Designing a minibinder against a Chitinivorax protein

The target was a putative polyhydroxyalkanoate system protein from Chitinivorax, possibly a single domain of it.

Target sequence: MAHISIERQHQLPLEKARQLVQQAAEQLKKDVGLDYRWSGDALHFDRPGVSGQFQVNDKHVKVDVKLGLLLSGLKGKIEQELAQYLDQYLK

Starting design, a helical minibinder of 84 residues: SKSREEFKFMMREVDKLQAIMAKYSKEEVERMREEYGKASPEEVEELKRLIKQGSEKAALAQKLYLNKNTDDVKVHLNFFRLIQ

Predicted structure:
Amino acid sequence: MAHISIERQHQLPLEKARQLVQQAAEQLKKDVGLDYRWSGDALHFDRPGVSGQFQVNDKHVKVDVKLGLLLSGLKGKIEQELAQYLDQYLK
Amino acid sequence: SKSREEFKFMMREVDKLQAIMAKYSKEEVERMREEYGKASPEEVEELKRLIKQGSEKAALAQKLYLNKNTDDVKVHLNFFRLIQ
Repeated sequence: MAHISIERQHQLPLEKARQLVQQAAEQLKKDVGLDYRWSGDALHFDRPGVSGQFQVNDKHVKVDVKLGLLLSGLKGKIEQELAQYLDQYLK
Repeated sequence: SKSREEFKFMMREVDKLQAIMAKYSKEEVERMREEYGKASPEEVEELKRLIKQGSEKAALAQKLYLNKNTDDVKVHLNFFRLIQ
């Protein structure tokens, strides 16, 4: 199985960072069908072949993703796109 | 952006491949994986060219890939090999 780990620093209040992470997750749900839910300050997501979470605190957002066997060959592309979604919303 | 449209297309192709593979046993899928590198050089280059030309060409590659009179699983596994 392949794993992706992305981290971005931010200088936002936690509540604002959570809002922006949820907006990114909502767009991912619309674009590629990633369902999500909050548990504490972690937003968990999944779809067939993809699972992971955004972990949010007052300094960072960390994204961790596990890819199934079929999607592991696309790790580089998936990592690149997830980074772009995150950068779009955490300006 | 064009990169995001390509990403959406690739994920939709993965979904179709997953649905096709669900029709077959693990043994059948493994046998087909052993054969997926047998696509002709011409087929491989045509698909690479179409995918490289962006999301409009990705939609055309999907049609060529899905509408061939060949074994659907072999065609989809070769497509998956090309996008790795």

The binder lay with its first helix across the target. Binder F7 sat among target V32, I78, E81 and Y85, and binder M11 against target V32, R47 and L71. Binder E6, K8 and D15 formed salt bridges with target K77, D31 and R47, respectively. The far end of that helix and the fifth helix met the target loop running from L69 to L74.

All structures and changes in binding described here were computed, and none was measured. Each step mutated the best design so far and was judged against it.

1. The first step combined Q18K, A22P and K63M. Binder Q18 had rested on target L70, while A22 and K63 had no lasting contact. The mutations were predicted to make the binder far superior to the start, and all were kept. K18 now reached target P48 as well as L70, and M63 joined it on L70. Binder L64 and N67 engaged target L69, although L17 left L70. Better coverage of this greasy loop probably helped, but no single mutation could be credited.

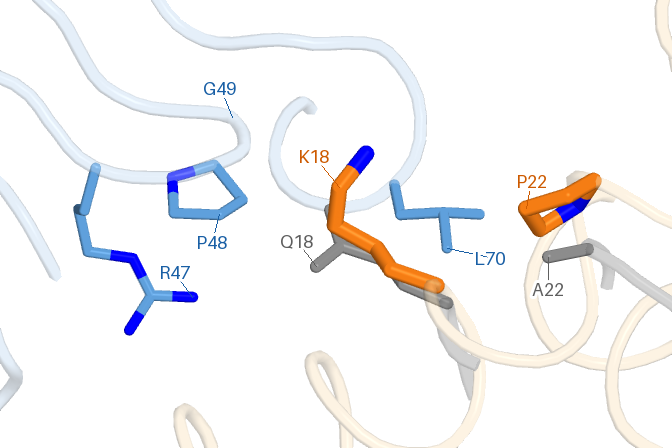
Q18K and A22P are shown with target R47, P48, G49 and L70, with old side chains gray, new ones orange and target residues blue. Only one of the repeated predictions is pictured each time, with dashes for its possible hydrogen bonds; the discussion ignores those that don't recur across predictions.

2. V73P replaced a valine in the binder's fifth helix that had leaned on target K77. It left a weaker binder in the prediction and was dropped. Proline made no lasting contact and, lacking a backbone NH, may also have disturbed the helix.

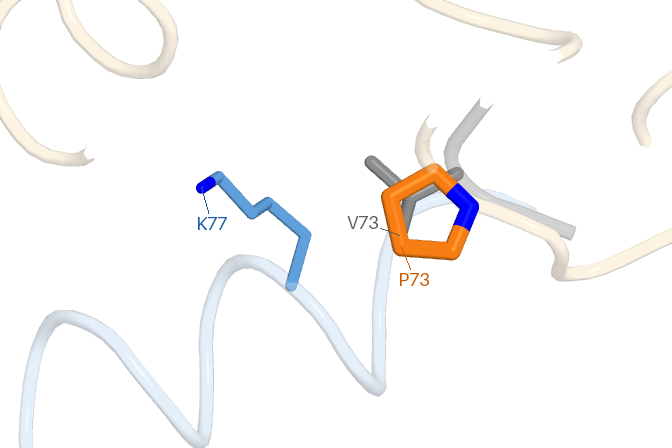
V73P is shown with target K77.

3. E6Q, D15H and K18R came together. Binder E6 had grazed target K77, D15 had paired with target R47, and K18 had covered target P48 and L70. The set greatly weakened predicted binding and was discarded. The binder took a different pose, in which none of the new residues held a contact. Losing the acid opposite R47 was one plausible cause.

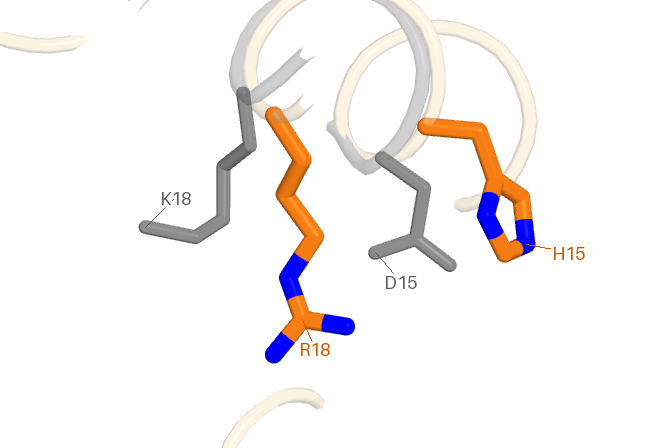
K18R and D15H are shown with the old binder laid onto the new pose, with no target residue near enough to draw.

4. F7H changed the binder ring seated among target V32, I78, E81 and Y85. With it, recognition of the target was expected to deteriorate sharply, so F7 stayed. The variant could not be placed reliably on the target. Histidine is flat like phenylalanine, but its polar nitrogens probably suited this largely hydrophobic pocket poorly.

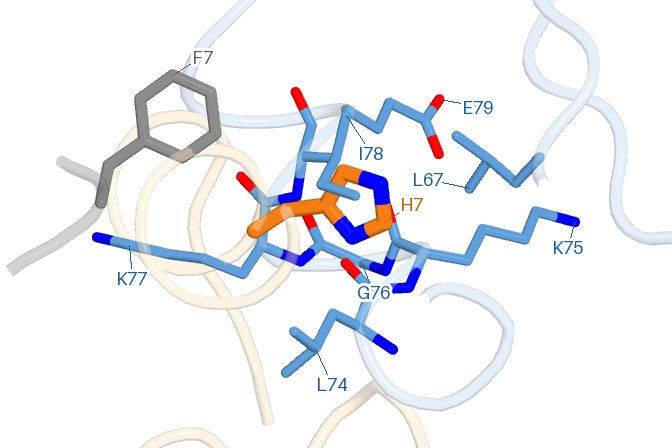
F7H is shown with the variant laid onto the earlier pose, near target L74, K77, I78 and their neighbours.

5. K18H altered the binder lysine lying against target P48 and L70. With histidine swapped in, the binder ended up stronger in the model, and H18 was carried forward. The contact partners were unchanged, so they did not explain the gain. A compact ring may have fitted against proline and leucine better than a flexible, charged chain.

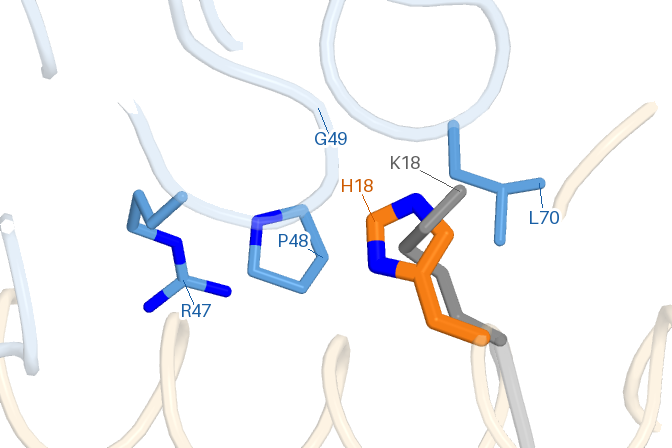
K18H is shown with target R47, P48, G49 and L70.

6. Next came M11F, M21K, Q62M and H76F. Binder M11 had touched target V32, R47 and L71, M21 had met target L70, and H76 had lain over target G73 and L74; Q62 had no regular partner. The result was predicted to be superior and became the best design so far. F11 extended its reach to target V50 and I78, K21 and F76 kept their predecessors' partners, and M62 stayed clear. Binder R4 also gained bonds to target E81 and Y85, while N67 lost its bond to target L69. Fuller occupation of the pocket by F11 was a likely, though untested, explanation.

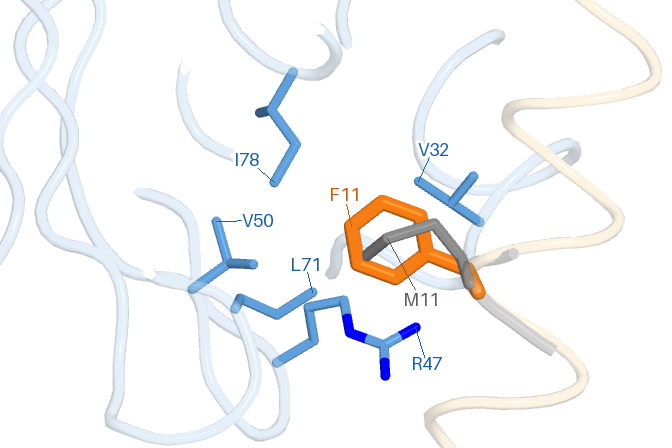
M11F is shown with target V32, R47, V50, L71 and I78.

7. This step joined F7L, R33I, V73E and F76L. Binder F7 had filled its pocket, R33 had touched target L69, V73 target K77, and F76 target G73 and L74. The combination left a much weaker predicted binder and was rejected. L7 lost target I78 and Y85, I33 lost L69, and binder K21 slipped off target L70. L76 kept the same partners, and E73 gained a salt bridge to K77, which apparently could not offset the other changes.

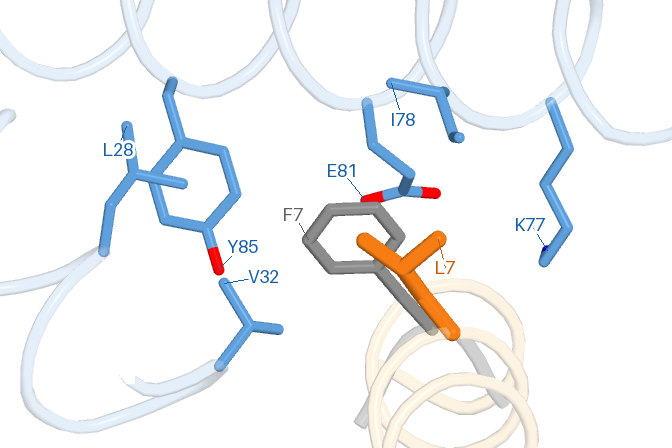
F7L is shown with target L28, V32, K77, I78, E81 and Y85.

8. H18Q, N67T and F76H followed. Binder H18 had covered target P48 and L70, and F76 target G73 and L74. Binder N67 had hydrogen-bonded to the target backbone at L70, S72 and G73. The mutations severely weakened modelled binding and were not kept. H76 retained its partners, but Q18 held only P48, T67 lost the loop, and binder S3 lost its bonds to target K77. Threonine probably lacked the reach and the amide needed to bond to that backbone.

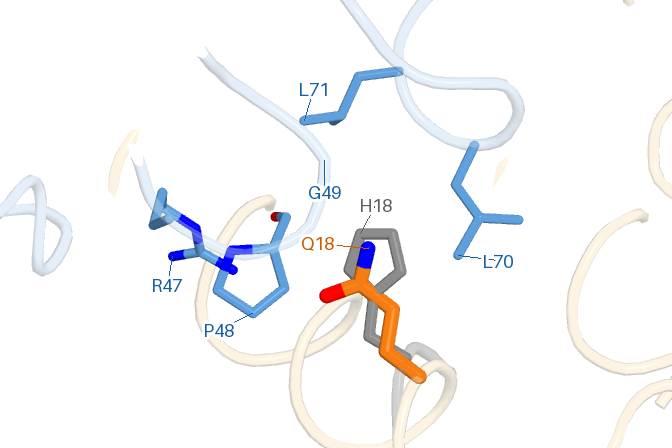
H18Q is shown with target R47, P48, G49, L70 and L71.

9. F7R, F11W, H18F and D71N changed the binder's two pocket phenylalanines, its histidine over target P48 and L70, and an aspartate skimming target G73. Recognition was predicted to deteriorate greatly, and the set was abandoned. R7 formed a salt bridge with target E81 but lost I78, W11 and N71 kept the same partners, and F18 added target G49 and L71. The pose shifted, and binder S3 lost its hydrogen bonds. A charge and extra bulk in neighbouring pockets may have displaced the helix.

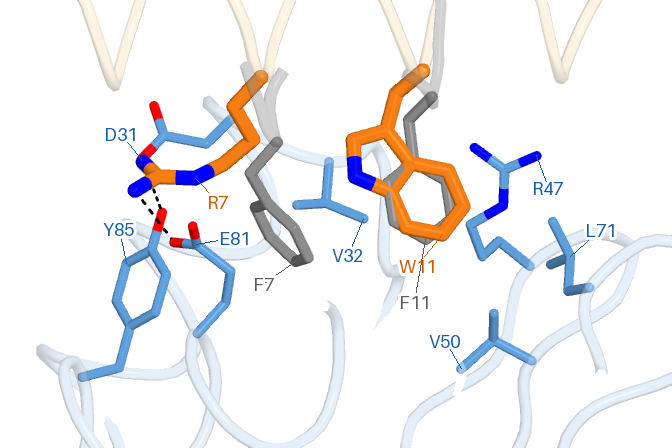
F7R and F11W are shown with target D31, V32, R47, V50, L71, E81 and Y85.

10. R4Y, R33K, M63Y and L64M were made together. Binder R4 had bonded to target E81, Y85 and Q88, while R33, M63 and L64 had surrounded target L69 and L70. The binder ended up far weaker in the prediction, so none was retained. Y4 turned to target Q27 and D31, and binder K8 lost its salt bridge to D31. K33 stayed on L69 and Y63 bonded to the L70 backbone, but M64 lost L70. Binder F7 and F11 also lost target Y85 and I78, respectively, suggesting a less well seated first helix.

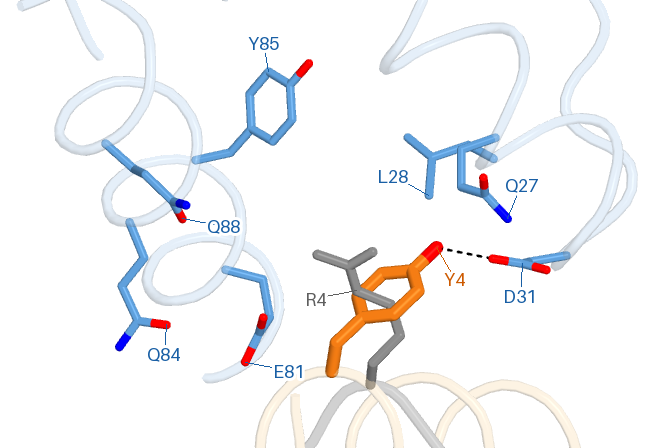
R4Y is shown with target Q27, L28, D31, E81, Q84, Y85 and Q88.

11. The next mutations were M10I, F11W and F76L. Binder M10 had touched target L74 and K77, F11 had occupied the pocket beside target V50, and F76 had covered target G73 and L74. The variant was computed to be far inferior and was set aside. Each new residue kept the old partners, so those contacts offered little explanation. Nearby, binder L64 left target L70, and N67 traded a backbone bond at target S72 for one at L69. Tryptophan may have been too bulky, but it was never tested alone.

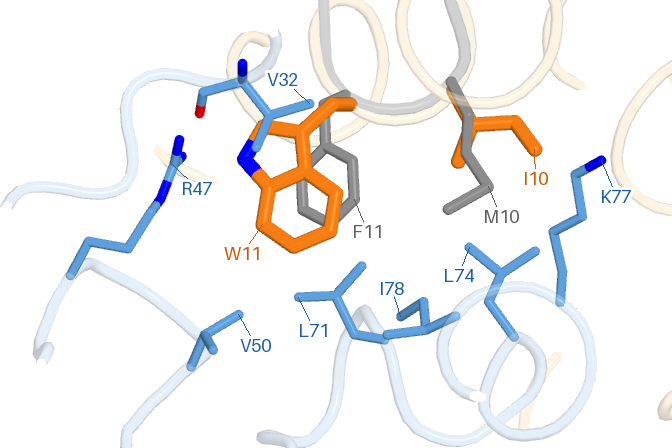
F11W and M10I are shown with target V32, R47, V50, L71, L74, K77 and I78.

12. R4K, F7M, D15E and F80A altered the binder arginine bonded to target E81, Y85 and Q88, the pocket ring beside it, the acid facing target R47, and a ring on target L74. They left a much weaker binder in the model and were dropped. No trustworthy pose emerged. Even conservative swaps alter the reach of a charge, and alanine removes much hydrophobic surface, so several losses may have added up.

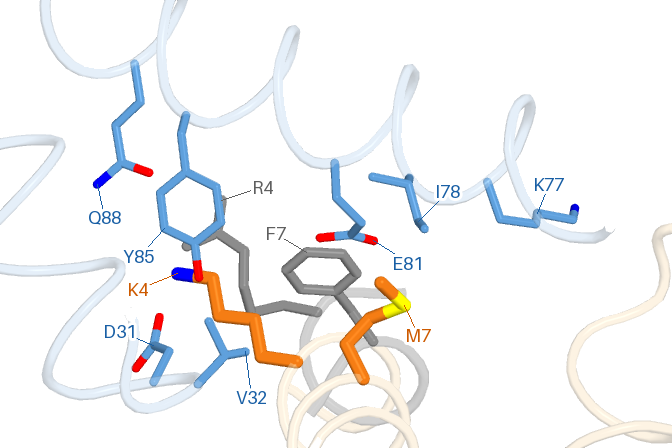
F7M and R4K are shown with target D31, V32, K77, I78, E81, Y85 and Q88.

13. F7L was now made alone, replacing the binder ring among target V32, I78, E81 and Y85. It had essentially no effect on predicted binding, and F7 was retained. Leucine touched only V32 and E81, yet a smaller hydrophobic side chain apparently sufficed. The loss in step 7 therefore probably involved the accompanying mutations.

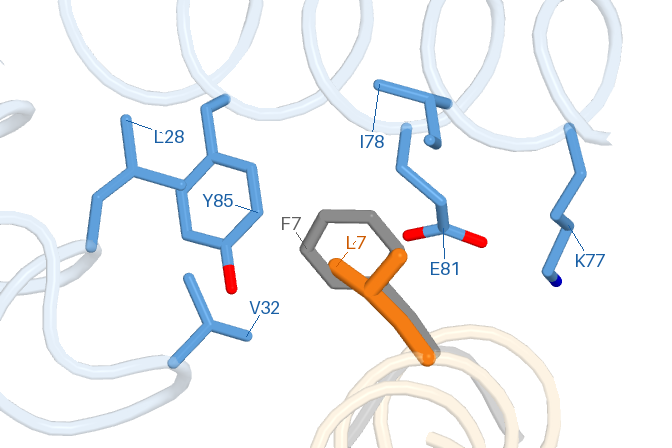
F7L is shown with target L28, V32, K77, I78, E81 and Y85.

14. K26E, R33V, S55D and N67I came next. Binder K26 and S55 had no lasting contacts, R33 had touched target L69, and N67 had bonded to the loop backbone. Recognition was expected to deteriorate sharply, and the set was discarded. E26 and D55 stayed clear, V33 lost L69, and binder L60 and L64 left target L70. I67 still lay against the loop, but its side chain could form no hydrogen bonds, a likely cost.

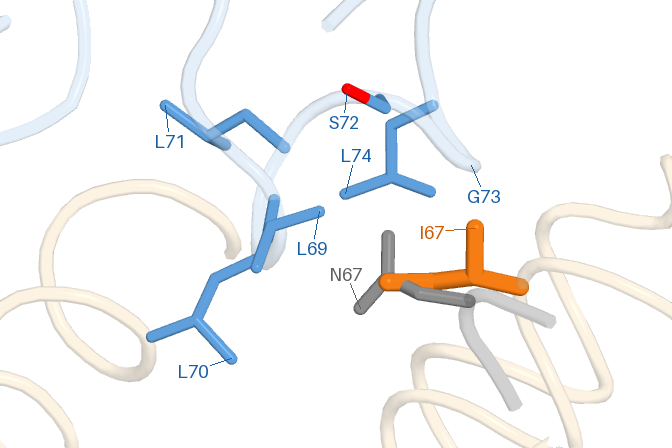
N67I is shown with the target loop from L69 to L74.

15. S3G, K8T and F76I changed a binder serine bonded to target K77 and E81, the lysine paired with target D31, and the ring over target G73 and L74. The binder ended up weaker by prediction, and the mutations were dropped. G3 kept only a backbone bond to K77, T8 merely brushed target D31 and V32, and I76 kept the same partners. Binder R4 also lost its salt bridge, while L64 and N67 loosened on target L70. The lost polar links plausibly contributed.

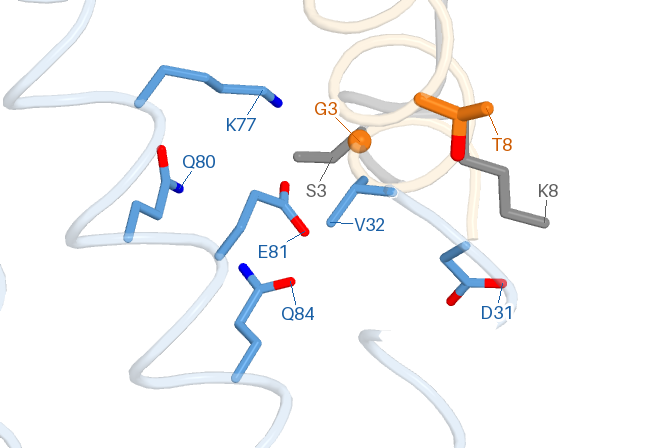
S3G and K8T are shown with target D31, V32, K77, Q80, E81 and Q84.

16. L17Q, L60K and N67D all lay around target L70. Binder L17 had grazed it, L60 had pressed against it, and N67 had bonded to its backbone. The variant was predicted to be far inferior and was rejected. It found no reliable placement. Polar groups probably suited the leucine poorly, and aspartate lacked asparagine's side-chain hydrogen-bond donor.

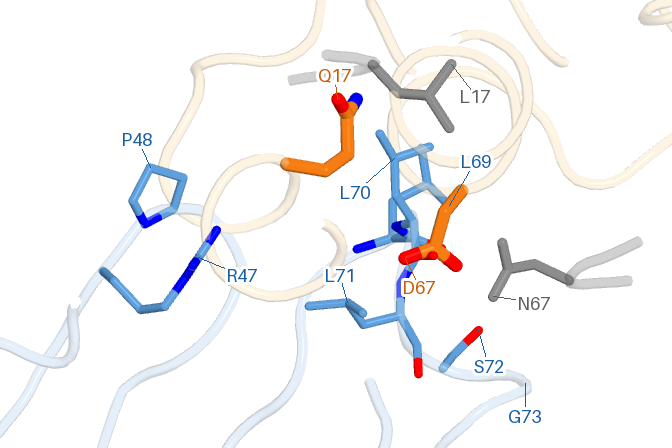
N67D and L17Q are shown with the variant laid onto the earlier pose, near target R47, P48 and L69 to G73.

17. F7M alone replaced the binder ring among target V32, I78, E81 and Y85. It left a roughly equal binder in the prediction and was not adopted. Methionine touched E81 and Y85, and binder R4 lost its salt bridge. As with leucine, hydrophobic character seemed to matter more than a ring, so F7M alone was unlikely to explain step 12.

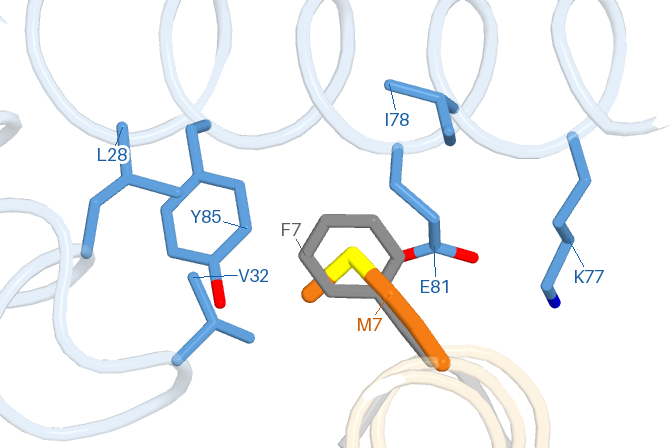
F7M is shown with target L28, V32, K77, I78, E81 and Y85.

18. E6Q neutralized the binder glutamate paired with target K77. It had no appreciable effect on modelled binding, and E6 stayed. Glutamine only skimmed K77, so the salt bridge seemed dispensable. In hindsight, D15H and K18R were the likelier causes in step 3.

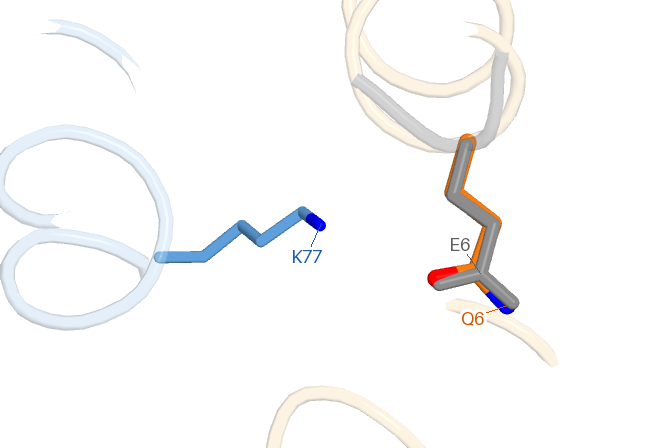
E6Q is shown with target K77.

The best design overall came from step 6 and was predicted to bind far better than the start, with a confidently modelled interface. It carried M11F, Q18H, M21K, A22P, Q62M, K63M and H76F.

Final sequence: SKSREEFKFMFREVDKLHAIKPKYSKEEVERMREEYGKASPEEVEELKRLIKQGSEKAALAMMLYLNKNTDDVKVFLNFFRLIQ

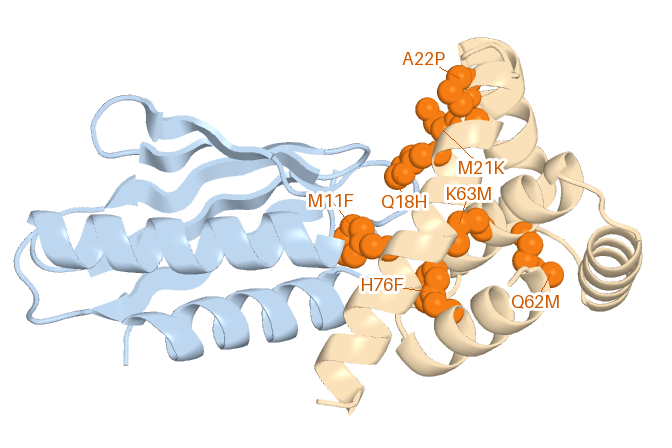
The final complex is shown with the target pale blue, the binder pale orange and side chains differing from the start as orange spheres.

For this target, the predictions favored a hydrophobic face on the binder's first helix. Position 7 accepted phenylalanine, leucine or methionine, but histidine fared badly. Position 11 did well with phenylalanine reaching target V50 and I78, and position 18 preferred histidine to lysine beside target P48 and L70.

They also favored enclosing the target's L69 to L74 loop with binder R33, L60, M63, L64, F76 and F80, while N67 bonded to its backbone. Binder S3, R4, K8 and D15 supplied polar links to target K77, E81, D31 and R47, whereas the charge at position 6 appeared optional. The predictions argued against proline at 73 and, less certainly, against tryptophan at 11, replacing N67, or adding charge at 60 or 67. Apart from positions 6, 7, 18 and 73, these preferences rested on combined mutations and remained tentative.